# Tuning a minibinder against a CheW-like domain

The starting design was a 71-residue minibinder that laid its β-sheet and neighbouring loops against a surface formed mostly of strands on its target, a CheW-like domain-containing protein from Spirochaetota. All structures and binding changes described here were computed predictions, not measurements.

Target sequence: MANAGGLNKKAKVENDDLLKLVTFQLGEELYGVEIMDVDQIVRVQDVRPIPNAPYYVEGIFNLRSEIIPVISLHKRFHIKKASLDEGDEFLGGFIIIKVENNKIGIIIDRVARVVDVKKEEIQPPPQMIAGIGAEYINGVARRDPGYLIILDIHRLFNPKELQKITNL

Starting design: GSEPVFLDKDGIKKFIDENAKSIEVRLYENDKNVFIQVTRDGEPIAVAFVDKEEFKEIGLDPKKVPIPWMN

Binder F6, F35 and F49 covered a largely hydrophobic target patch that included I35, V38, I41, V111 and V114. Around them, binder N30, N33 and Q37 formed hydrogen bonds with the target's backbone. Salt bridges added to the interface, joining binder D31 to target K98, binder K32 to target D39, binder E43 to target R113, and binder D51 and E54 to target R64.

Every substitution was in the binder. Each variant was built from and compared with the baseline, meaning the best design up to that point.

## 1. E3P

E3P was predicted to strengthen binding and became the baseline. In the binder's N-terminal loop, proline rested against target R110 just as glutamate had, while binder E43 lost its salt bridge to target R113. These contacts did not explain the gain, although proline's restricted backbone may have steadied the loop.

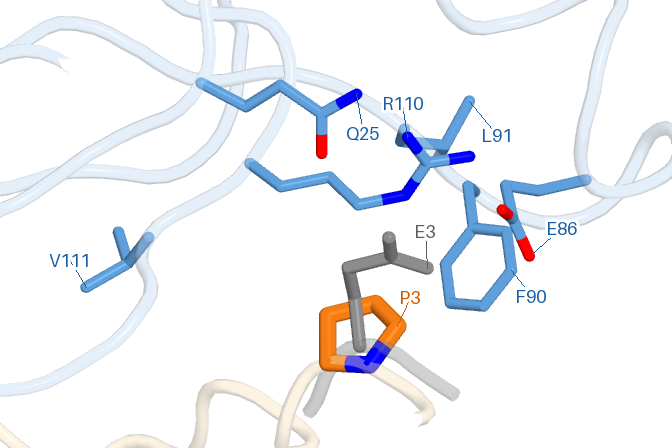
E3P near target R110 and V111, with the old side chain in gray, the new one in orange and target residues in blue. These views use one predicted model apiece and draw its polar contacts as dashes; the description keeps to bonds found in a majority of the models.

## 2. T39I

T39I weakened predicted binding and was set aside. The substitution exchanged a small polar side chain in the binder's second strand for a larger hydrophobic one. Neither made a lasting contact with the target, so the interface offered no direct explanation.

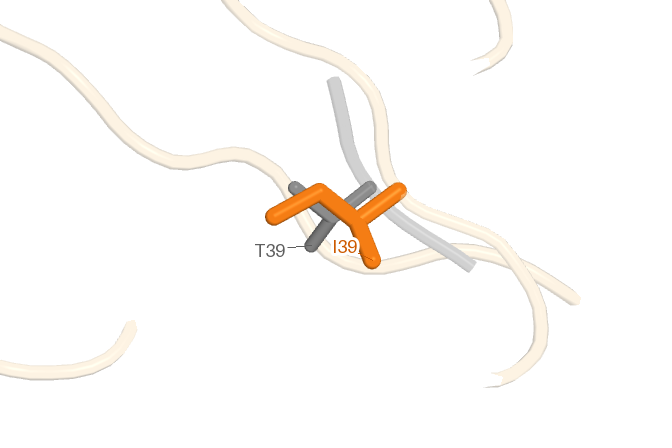
T39I, with no target residue near enough to be shown.

## 3. P44Y

With P44Y, predicted binding was essentially unchanged, and the baseline kept its proline. Both side chains lay against target R113 from the binder's third strand. Elsewhere, binder Y28 gained a hydrogen bond to target D116 and binder Q37 settled against target V114, yet these additions brought no clear benefit.

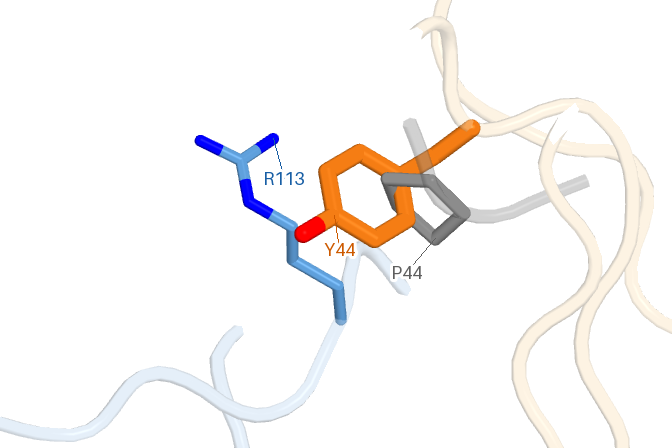
P44Y beside target R113.

## 4. E54Q

E54Q left predicted binding about the same and was not kept. In the baseline, this glutamate in the binder's second helix only grazed target R64, and glutamine did likewise. Removing the charge probably cost little because the pairing was already marginal.

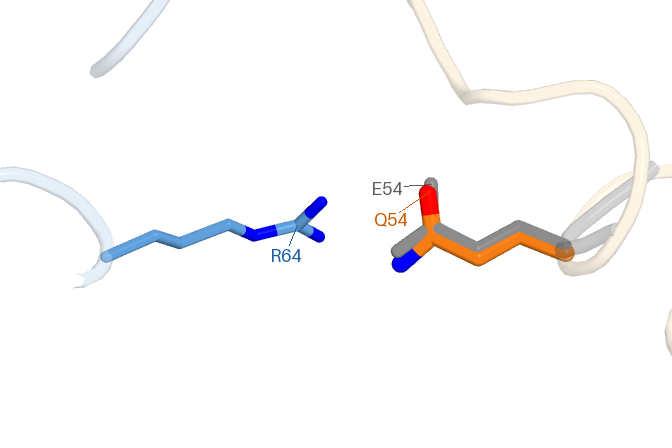
E54Q beside target R64.

## 5. F49N

F49N was predicted to weaken binding greatly and was rejected. From the binder's third strand, phenylalanine had nestled against target I35, V38, Q40 and I41, whereas the variant could not be placed reliably on the target. A small polar amide was probably a poor replacement for a broad ring covering mostly hydrophobic residues.

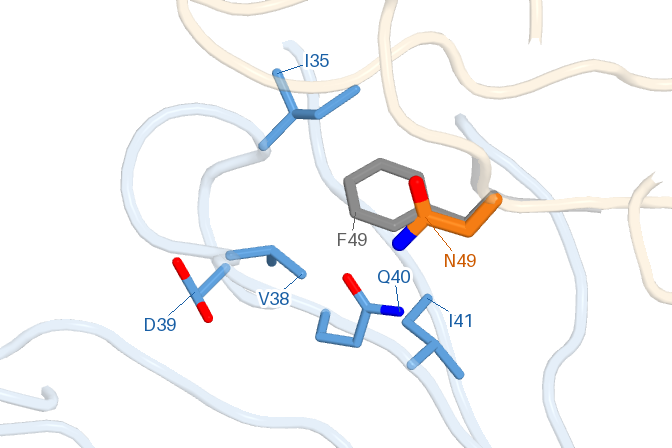
F49N laid onto the earlier design's pose, with target I35, V38, D39, Q40 and I41.

## 6. T39I, P44A, D51S and P68R

Together, T39I, P44A, D51S and P68R were predicted to strengthen binding, and all four entered the baseline. Binder A44 kept proline's contact with target R113, which binder I39 now brushed. D51S removed a salt bridge to target R64, and binder position 68 had no stable target contact before or after.

Elsewhere, binder Y28 gained packing against target K20 and a hydrogen bond to target D116, while binder G42 gained a backbone hydrogen bond to target R113. An adjusted fit may have produced the improvement, but no single substitution could be credited. T39I had even been unfavorable alone.

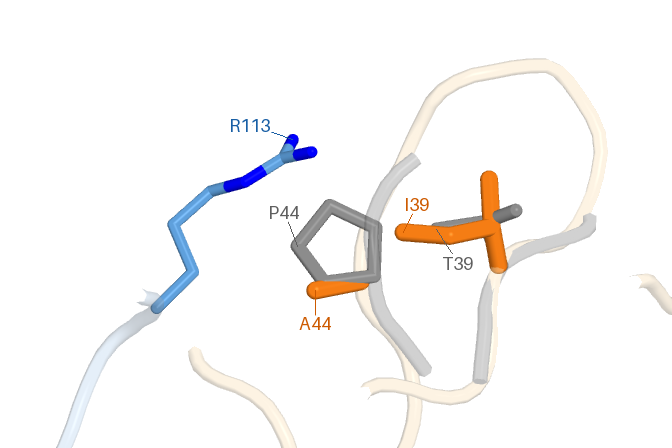
P44A and T39I near target R113.

## 7. N30Y

Predicted binding weakened sharply with N30Y, so asparagine stayed. This binder loop residue had hydrogen-bonded to the backbone of target I35 and V38 and leaned on target I35 and M36. With tyrosine, no dependable binding arrangement emerged. Its long, rigid side chain probably could not reproduce the close approach of a compact amide.

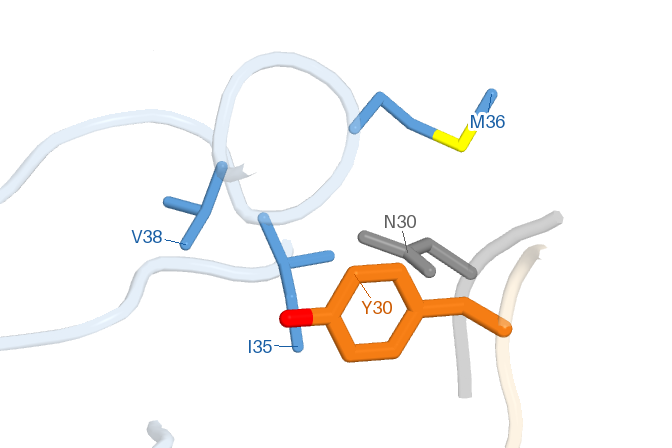
N30Y with target I35, M36 and V38.

## 8. N33W

N33W was also predicted to weaken binding greatly and was discarded. The asparagine, in the binder's second strand, had formed a hydrogen bond with the backbone of target D39. The variant's placement was uncertain, but a bulky indole was plausibly unable to fit that site while preserving the bond.

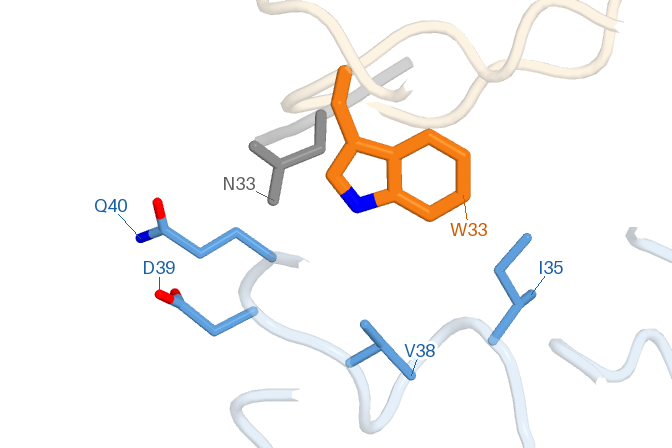
N33W with target I35, V38, D39 and Q40.

## 9. A44L

A44L weakened predicted binding, and alanine was retained. Leucine still lay against target R113, but binder P4 lost its packing against target A112, as did binder Q37 against target R113. New contacts from binder D31 to target M36 and binder N71 to target K20 evidently did not compensate. Since tyrosine had been tolerated here on an earlier baseline, leucine's shape or its changed surroundings seemed a likelier cause than size alone.

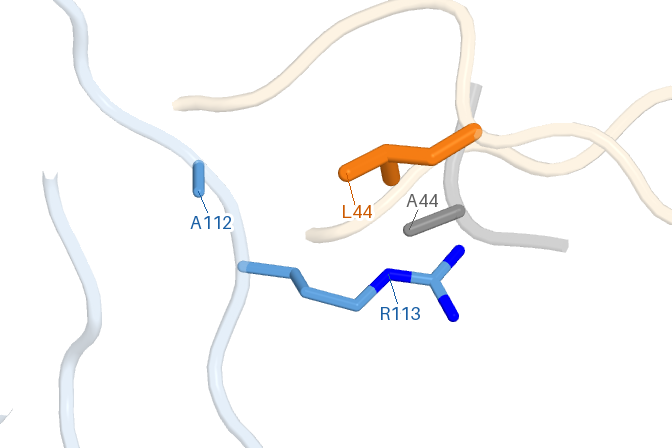
A44L beside target A112 and R113.

## 10. Q37F

Q37F caused a large loss in predicted binding and was not adopted. From the binder's second strand, glutamine had rested against target R113 and hydrogen-bonded to the backbone of target V114. The variant had no well-defined position on the target. Phenylalanine's side chain could not supply that hydrogen bond, and its bulk may have added to the penalty.

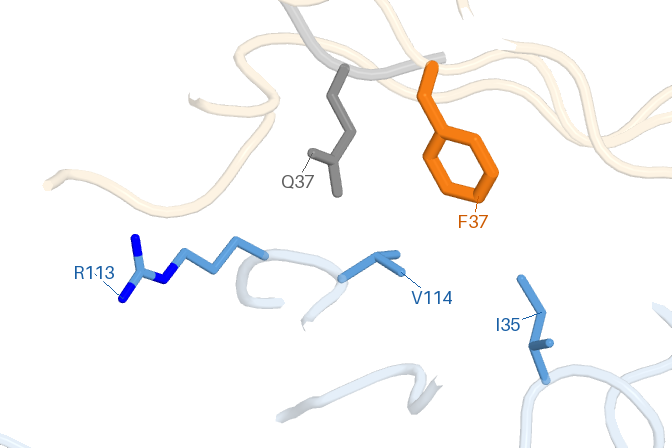
Q37F with target I35, R113 and V114.

## 11. E29R, N30E, F35Y and I39R

The combination of E29R, N30E, F35Y and I39R was predicted to weaken binding severely and was dropped. In the baseline, binder E29 and I39 had only skimmed the target, whereas binder N30 bonded to its backbone and binder F35 covered target V111, R113 and V114.

No trustworthy complex was obtained for the variant. Placing a charge beside the target's backbone or a hydroxyl in the hydrophobic patch could each have been costly, but the effects could not be separated.

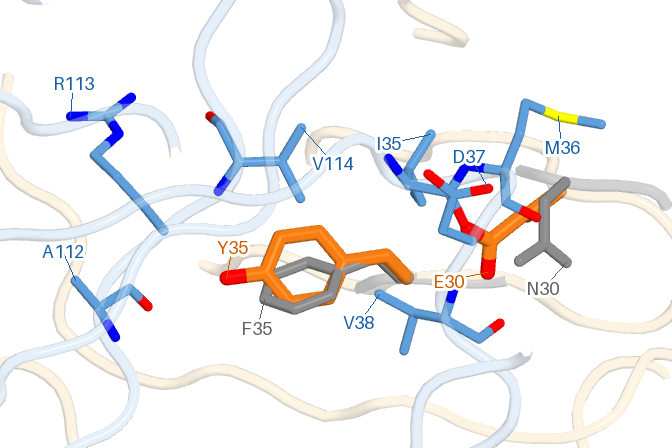
F35Y and N30E laid onto the earlier design's pose, near target I35, M36, V38, R113 and V114.

## 12. F6Y, Y28I, F35A and E43W

Combining F6Y, Y28I, F35A and E43W greatly weakened predicted binding, and the baseline stood. Binder F6 had contacted target I41, V42, R43 and V111, while binder Y28 and F35 both lay against target V114. Binder E43 had made only glancing contact with target R113.

The variant could not be positioned with confidence. Altering three aromatic residues at once probably disrupted much of the packing, though the share due to each substitution remained unknown.

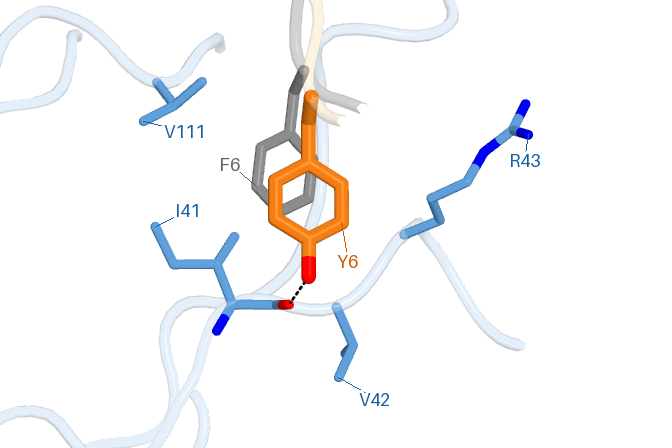
F6Y with target I41, V42, R43 and V111.

## 13. F6V

F6V was predicted to weaken binding greatly and was rejected. Besides packing against target I41, V42, R43 and V111, the phenylalanine had tied the binder's N-terminal loop to target R43 through a backbone hydrogen bond. With valine, the binding geometry was unresolved. The shorter side chain probably could not span the patch and hold the loop in place.

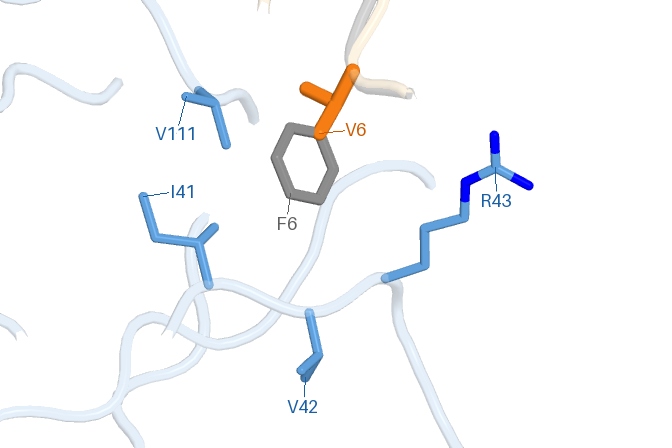
F6V laid onto the earlier design's pose, with target I41, V42, R43 and V111.

## 14. G42Y

G42Y made no appreciable difference to predicted binding, so glycine remained. The backbone hydrogen bond from this binder loop position to target R113 gave way to a faint contact, and binder F6 lost its packing against target V42. That hydrogen bond therefore appeared dispensable, at least with tyrosine present.

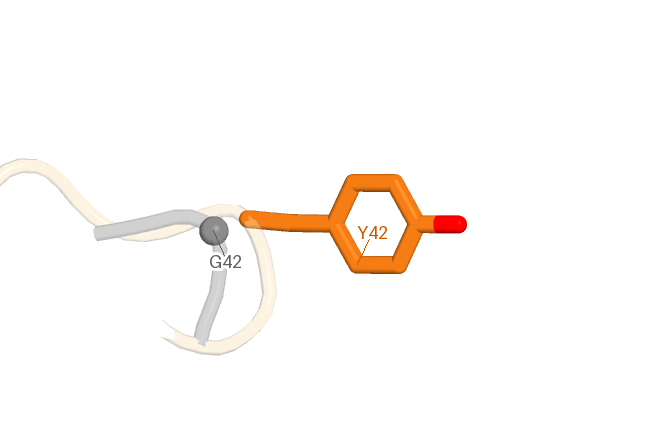
G42Y, with no target residue close enough to appear.

## 15. Y28I, E29Q, Q37R and V47M

The variant carrying Y28I, E29Q, Q37R and V47M was predicted to bind far more weakly and was set aside. Binder Y28 had hydrogen-bonded to target D116, and binder Q37 to the backbone of target V114, while binder E29 and V47 had been marginal contacts. No reliable pose remained. Disturbing the hydrogen-bonding residues was a plausible cause, consistent with Q37F, but no substitution was isolated here.

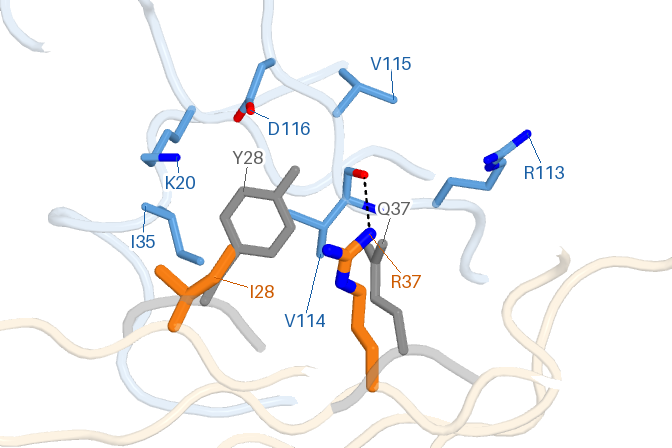
Y28I and Q37R near target K20, R113, V114 and D116.

## 16. E29H

E29H strengthened predicted binding and was carried forward. Histidine, like glutamate, only brushed target I35 from the binder's first strand. Binder N71 gained packing against target K20, while binder F6 and F49 lost packing against target V42 and I35, respectively. These mixed changes did not account for the improvement.

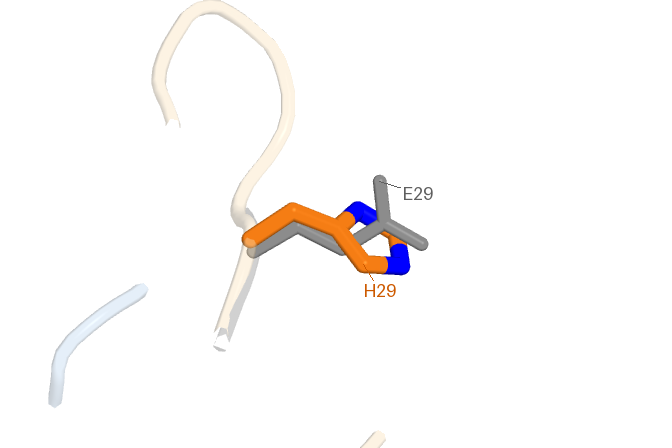
E29H, with no target residue within drawing range.

## 17. M70Y

M70Y was predicted to weaken binding and was not kept. In the binder's C-terminal loop, methionine had made a backbone hydrogen bond to target K20. Tyrosine merely grazed target K20 and D116, and binder Y28 lost its packing against target D116. The ring may have shifted the tail, which would explain how a side-chain change removed a backbone interaction.

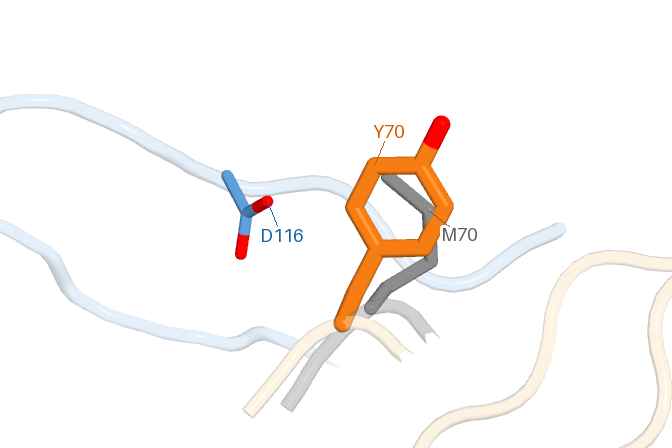
M70Y beside target D116.

## 18. P4Y, F6L, K21D and A44V

P4Y, F6L, K21D and A44V together weakened predicted binding greatly, and none was retained. Binder Y4 kept proline's contact with target A112 and added hydrogen bonds to the backbone of target V111 and A112. Binder L6 preserved the backbone bond to target R43 and touched target V42, but no longer reached target V111. Binder V44 still met target R113, and binder position 21 remained without a steady contact.

Binder P3 also lost its packing against target R110, and binder G42 its bond to target R113. New contacts from binder F35 to target I41 and binder E54 to target R64 did not rescue the variant. Loss of the ring at binder position 6 was a reasonable suspect given F6V, although the other substitutions could have contributed.

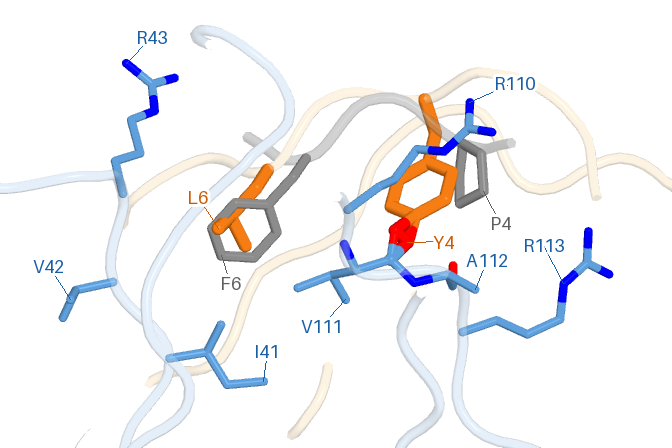
F6L and P4Y near target I41, R43, R110, V111 and A112.

## 19. R26E

R26E was predicted to strengthen binding and became the baseline. Arginine in the binder's first strand had placed a positive charge close to target R113, whereas glutamate formed a salt bridge with it. Turning repulsion into attraction was the likely reason for the gain. Packing also increased, with binder F6 meeting target V42, binder F35 meeting target I41, and binder F49 meeting target I35.

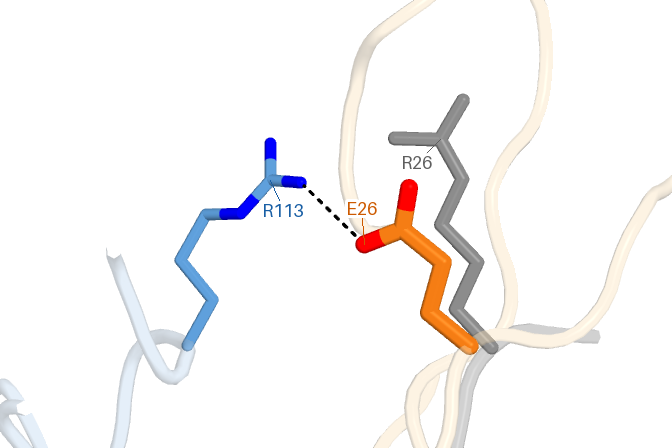
R26E beside target R113.

## The final design and the target's preferences

The best design was variant 19, which carried E3P, R26E, E29H, T39I, P44A, D51S and P68R. It was predicted to bind far more strongly than the starting design, and its interface was modelled with confidence.

Final design: GSPPVFLDKDGIKKFIDENAKSIEVELYHNDKNVFIQVIRDGEAIAVAFVSKEEFKEIGLDPKKVPIRWMN

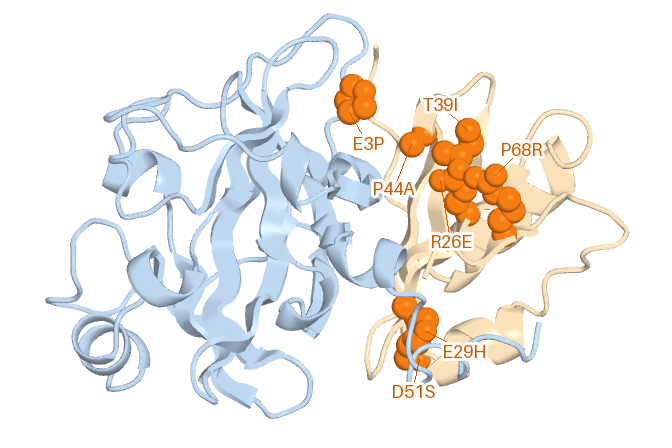
The final complex, with the target in pale blue, the binder in pale orange and side chains that differ from the start as orange spheres.

The predictions favored an aromatic core, with binder F6, F35 and F49 covering the target's hydrophobic surface around I41 and V111. They also favored amides at binder N30, N33 and Q37, which bonded to the target's backbone at I35, V38, D39 and V114. Single substitutions supported each of these positions except binder F35. That residue, like binder Y28 beside target K20 and D116, was changed only in combinations.

Around this core, the predictions preferred an acidic side chain at binder position 26, facing target R113. Proline at binder position 3 and histidine at 29 helped for less obvious reasons, while alanine fared better than leucine at 44, and methionine better than tyrosine at 70. Salt bridges to target R64 appeared dispensable.

The changes to avoid, on these predictions, were replacing binder F6 or F49 with small side chains, putting bulky aromatic rings in place of the backbone-binding amides, and setting a positive charge opposite target R113.